Redesigning a nanobody against a Holdemanella HNH endonuclease

The starting design is a 119-residue nanobody that sets all three CDRs against a patch of helix and loop on an HNH endonuclease from Holdemanella. Every structure and binding outcome described here comes from computation, not measurement.

Target sequence: MYKSKRSQATDIDLKTRKLVKERDQMCIFCGSTYRIELAHTILSRNNGGLGCEKNLVCACQRCHRIMDSESPKGKKLREIAIKYLERIYGNIDESEVKYNAKSK

Starting nanobody: QVQLAETGGGLVQPGGARTLSCAASESISSFHFLGWYRQAPGKPRELVAEILGRRYIKYGDSLKGRFTISRDNAANTVNLQMNNLAPEDTALYYCNAMRFRLDGEYDYWGQGTQVTVSS

Numbering runs sequentially along each chain rather than by an antibody scheme, and all changes are in the binder.

In CDR1, H32 hydrogen-bonds to the backbone of target I28, and F33 lies against target Y84, R87 and I88. In CDR2, E50 forms a salt bridge with target R87, while L52, R55 and Y56 cover a helical surface that includes target E22, R23 and I88. In CDR3, F100 rests on target I80 and Y84, L102 meets target F29 and L77, and E105 pairs with target K83. Each step is compared with the parent sequence, the best design up to that point.

Step 1. With F to S at position 33 applied, predicted binding is sharply reduced. The CDR1 phenylalanine covers target Y84, R87 and I88, whereas the serine variant cannot be placed reliably on the target. A small polar side chain probably leaves too much of that surface bare. F33 stays.

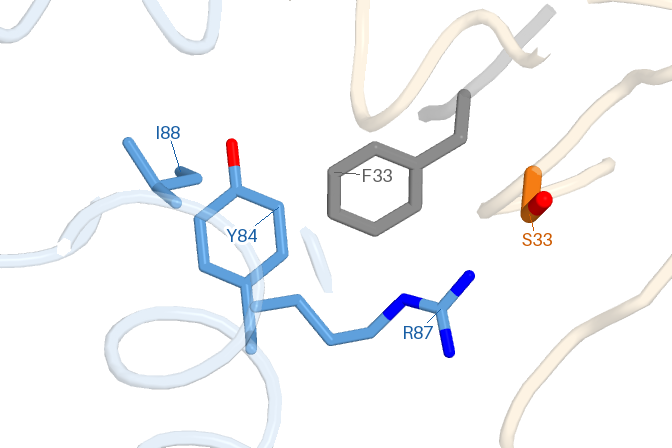
F to S at position 33 beside target Y84, R87 and I88, with the old side chain gray, the new one orange and target residues blue. Each close-up shows one of several predicted models, with close polar atoms joined by dashes; a bond that most other predictions lack is treated as absent in the text.

Step 2. The binder with K to I at position 58 is predicted to underperform the parent sequence. This CDR2 lysine only grazes target R87. Isoleucine gains a nonpolar contact with target I88, but binder F33 loses I88, L52 loses target Y84, and Y56 loses its hydrogen bond to target Y89. The new contact seems to come at its neighbours' expense, so K58 stays.

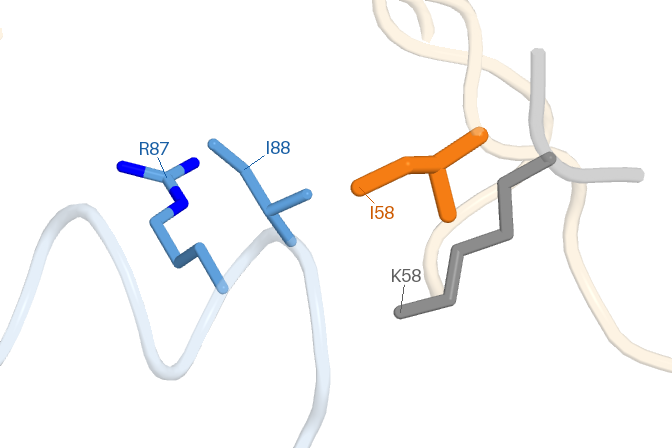
K to I at position 58, with target R87 and I88.

Step 3. In silico, S to L at position 30 should leave affinity about where it is. The CDR1 serine just brushes target M26, and leucine finds no lasting partner. Elsewhere, binder R54 picks up target Q25, while hydrogen bonds from Y56 to target Y89 and from the D103 backbone to target K76 drop out. The change is not kept.

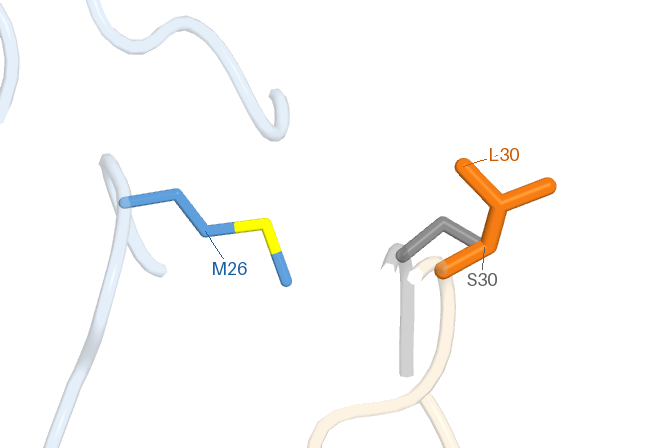
S to L at position 30, with target M26.

Step 4. If R to K at position 54 and Y to E at position 56 go ahead, the parent sequence is expected to be outperformed. In CDR2, R54 only skims target E22 and Q25, but Y56 lies against target R23, I88 and Y89 and hydrogen-bonds to target E53 and Y89. Neither replacement holds a steady contact in this model, and binder R55 loses target E22. These losses do not explain the gain, and neither change can be credited alone. Both carry forward.

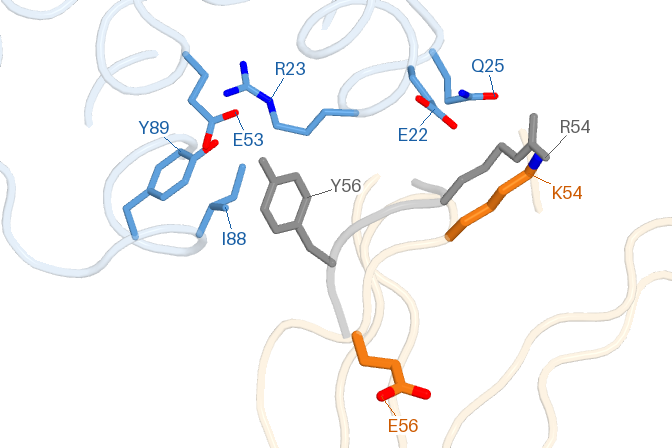
R to K at position 54 and Y to E at position 56, with target E22, R23, Q25, E53, I88 and Y89.

Step 5. For predicted binding, S to L at position 29 is of little consequence. Serine and leucine both make only glancing contact with target M26. This part of CDR1 appears too peripheral for extra nonpolar surface to help, and S29 stays.

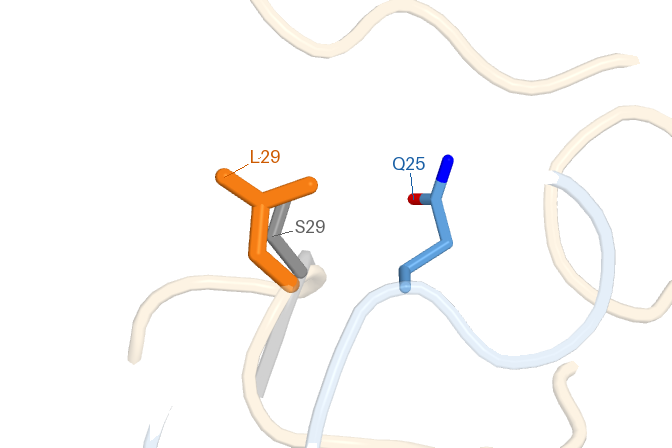
S to L at position 29, with target Q25.

Step 6. With F to Y at position 33 applied, modelled binding is greatly weakened. Tyrosine still lies against target Y84 and R87, and even adds a hydrogen bond to the Y84 backbone, but it loses target I88. The fit may be too close to take a hydroxyl without shifting the ring, or burying that polar group may cost more than the bond returns. F33 stays.

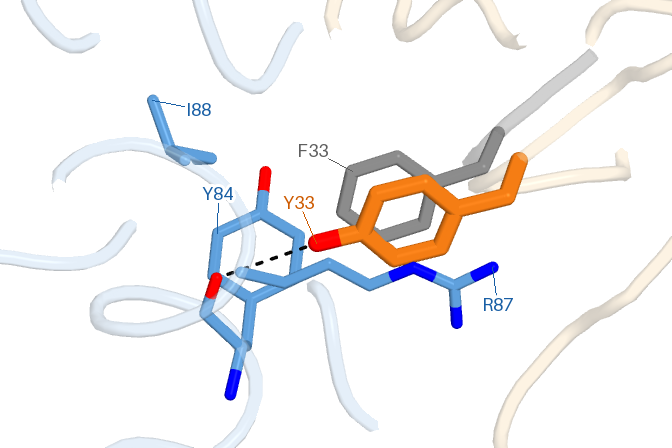
F to Y at position 33, with target Y84, R87 and I88.

Step 7. The binder with H to N at position 32 is predicted to outbind the parent sequence. The CDR1 histidine touches target M26, I28 and Y84 and hydrogen-bonds to the I28 backbone, while asparagine retains only the Y84 contact. A smaller polar group may sit more comfortably between the target's loop and helix, though the contacts themselves do not show why it wins. N32 carries forward.

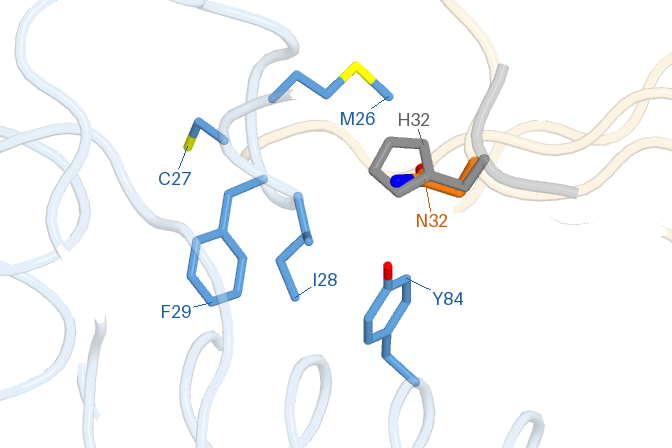
H to N at position 32, with target M26, C27, I28, F29 and Y84.

Step 8. In silico, I to L at position 57 should not appreciably alter affinity. The CDR2 isoleucine hardly reaches target R87. Leucine settles against target I88, and binder K58 gains a hydrogen bond to the backbone of target R87, yet these additions bring no clear advantage. I57 stays.

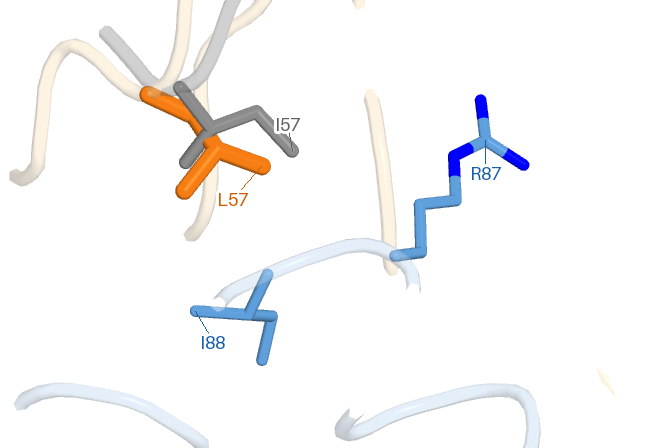
I to L at position 57, with target R87 and I88.

Step 9. If R to T at position 55 goes ahead, the result is expected to beat the parent sequence. By now this CDR2 arginine lies along target R23, forms a salt bridge with target E53 and hydrogen-bonds to target Y89. Threonine gives up those polar links and nestles against target E22 and R23. Binder K54 gains a backbone-to-backbone hydrogen bond with target R23, and N32 bonds to the backbone of target I28. Binder L52 trades target R23 and Y84 for R87, and F33 lets go of target I88. The short, branched side chain plausibly lets CDR2 come close enough for its main chain to engage. T55 carries forward.

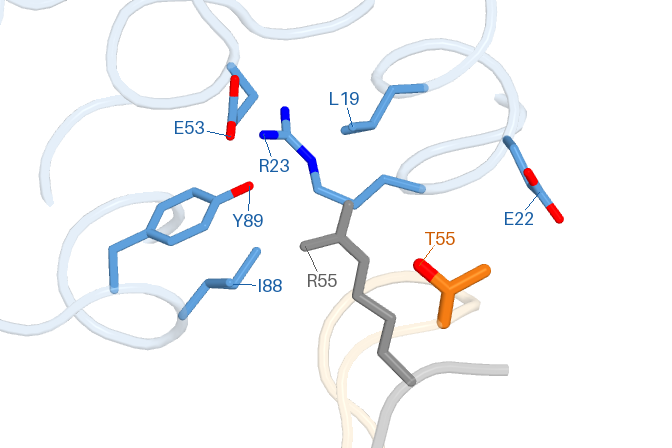
R to T at position 55, with target L19, E22, R23, E53, I88 and Y89.

Step 10. For modelled binding, S to G at position 30 is essentially neutral. Glycine, like serine, only brushes target M26, and a new hydrogen bond from binder Y37 to target R87 brings no evident benefit. With leucine also tolerated, this side chain seems to matter little. S30 stays.

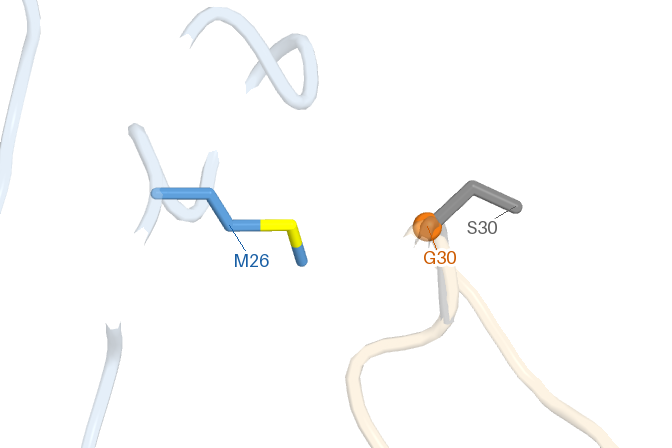
S to G at position 30, with target M26.

Step 11. With T to N at position 55 applied, predicted binding falls steeply. Asparagine keeps no stable hold where threonine meets target E22 and R23. The backbone bond from binder K54 slips from target R23 to E22, K54 loses target Q25, and L52 swings from target R87 back to R23. Being small and polar is apparently not enough, and threonine's branched shape and methyl group may be what seat this loop. T55 stays.

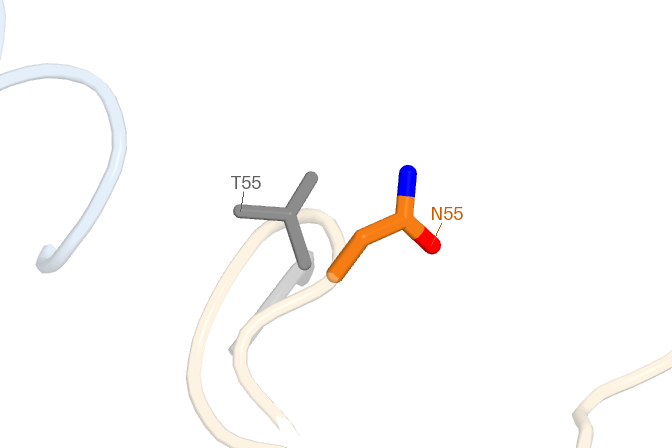
T to N at position 55, with the old binder laid onto the new pose and no target residue close enough to be drawn.

Step 12. The binder with F to D at position 33 and F to Y at position 100 is predicted to fall short of the parent sequence. Aspartate replaces the ring's contacts on target Y84 and R87 with a salt bridge to R87. In CDR3, tyrosine keeps target I80 and Y84 but loses K83. Binder N32 also loses target Y84, while K58 gains target I88. Poorer coverage of Y84 may contribute, but the two changes cannot be separated, and neither is kept.

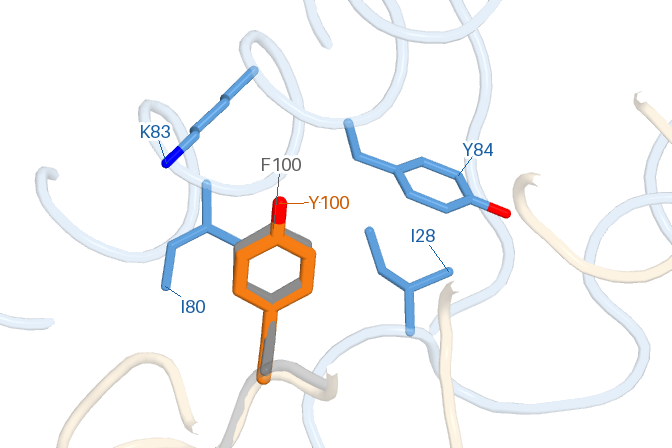
F to Y at position 100, with target I28, I80, K83 and Y84.

Step 13. In silico, E to P at position 50 together with L to F at position 102 should lower affinity drastically. In the parent sequence, E50 pairs with target R87 and L102 rests against target L77, but the variant yields no trustworthy binding geometry. Proline removes the charge and may distort the strand at the base of CDR2, while phenylalanine could crowd the CDR3 contact. Either or both could be responsible, and both are dropped.

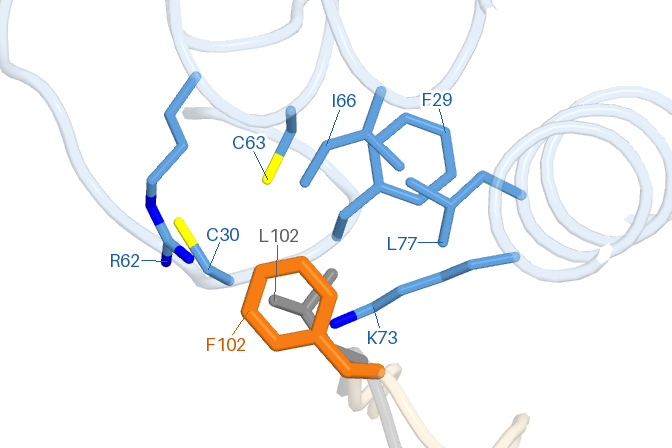
L to F at position 102, with target F29, C30, R62, C63, I66, K73 and L77.

Step 14. If F to L at position 33 goes ahead, the parent sequence is expected to remain by far the better binder. Leucine loses target Y84 and only skims R87. Hydrophobicity alone does not seem to suffice: taken with serine and tyrosine, this suggests a need for a flat ring with no polar tip. F33 stays.

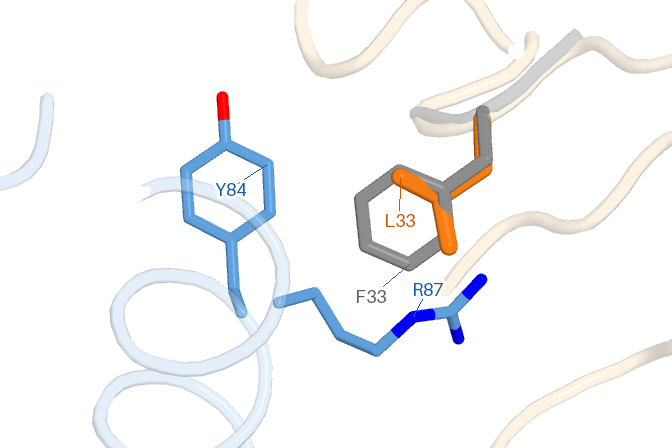
F to L at position 33, with target Y84 and R87.

Step 15. For predicted binding, K to I at position 58 is severely harmful in the current parent sequence. The lysine now hydrogen-bonds to the backbone of target R87 and I88, which an isoleucine side chain cannot do, and the variant has no dependable placement. The penalty exceeds that in step 2, probably because the lysine has acquired a firmer role as CDR2 has settled. K58 stays.

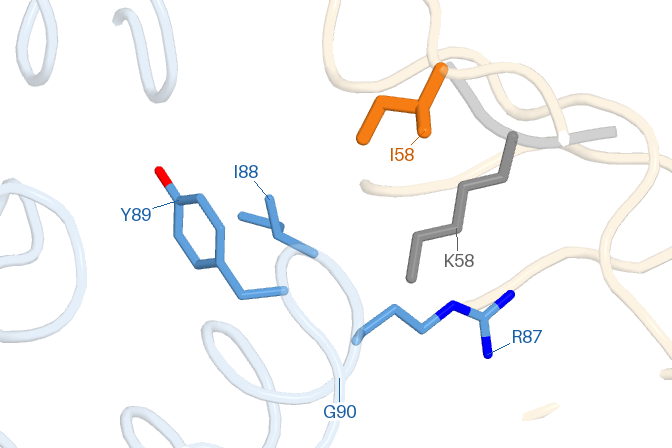
K to I at position 58, with target R87, I88, Y89 and G90.

Step 16. With E to Y at position 105 applied, computed binding is much reduced. The CDR3 glutamate forms a salt bridge with target K83, which the neutral, bulky tyrosine scarcely contacts. Losing that charge pairing is the likeliest cause, and E105 stays.

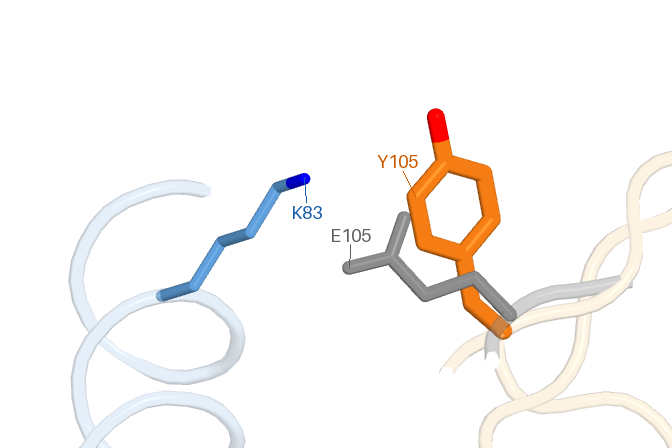
E to Y at position 105, with target K83.

The best design is the one from step 9, carrying H to N at position 32, R to K at position 54, R to T at position 55 and Y to E at position 56. It is predicted to bind far better than the starting nanobody, and its interface is modelled with confidence.

Final nanobody: QVQLAETGGGLVQPGGARTLSCAASESISSFNFLGWYRQAPGKPRELVAEILGKTEIKYGDSLKGRFTISRDNAANTVNLQMNNLAPEDTALYYCNAMRFRLDGEYDYWGQGTQVTVSS

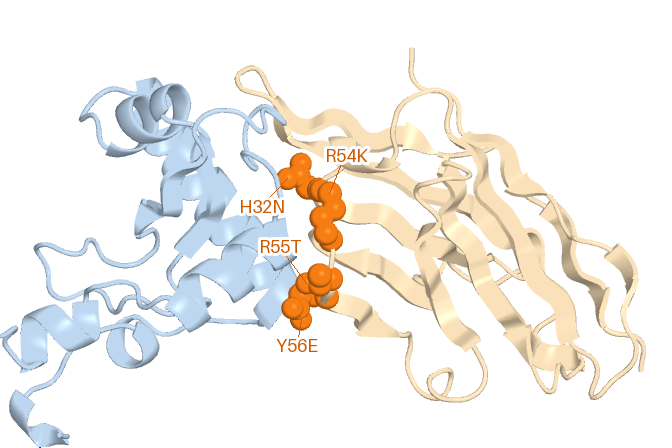
The whole final complex, with the target pale blue, the binder pale orange and the side chains that differ from the start as orange spheres.

On this target, the predictions favor nonpolar cover over the helix bearing L77, I80 and Y84, with charged partners alongside. Binder position 33 wants phenylalanine against target Y84 and R87, and F100 and L102 extend that cover, though they were changed only in pairs. Binder E105 supplies the acid for target K83, and K58 reaches the backbone of target R87 and I88. E50 pairs with target R87, but was likewise never tested alone.

Around target E22 to I28, the predictions favor compact side chains and backbone hydrogen bonds: asparagine at binder position 32 and threonine at 55, flanked by the K54 and E56 pair. In the final model, K54 bonds to the backbone of target R23 and D24, and E56 lies against target R23 and I88. The changes tried at binder positions 29, 30 and 57 offer little. The predictions argue against serine, tyrosine or leucine at 33, asparagine at 55, isoleucine at 58 and tyrosine at 105, and against assuming that an added contact means a better design.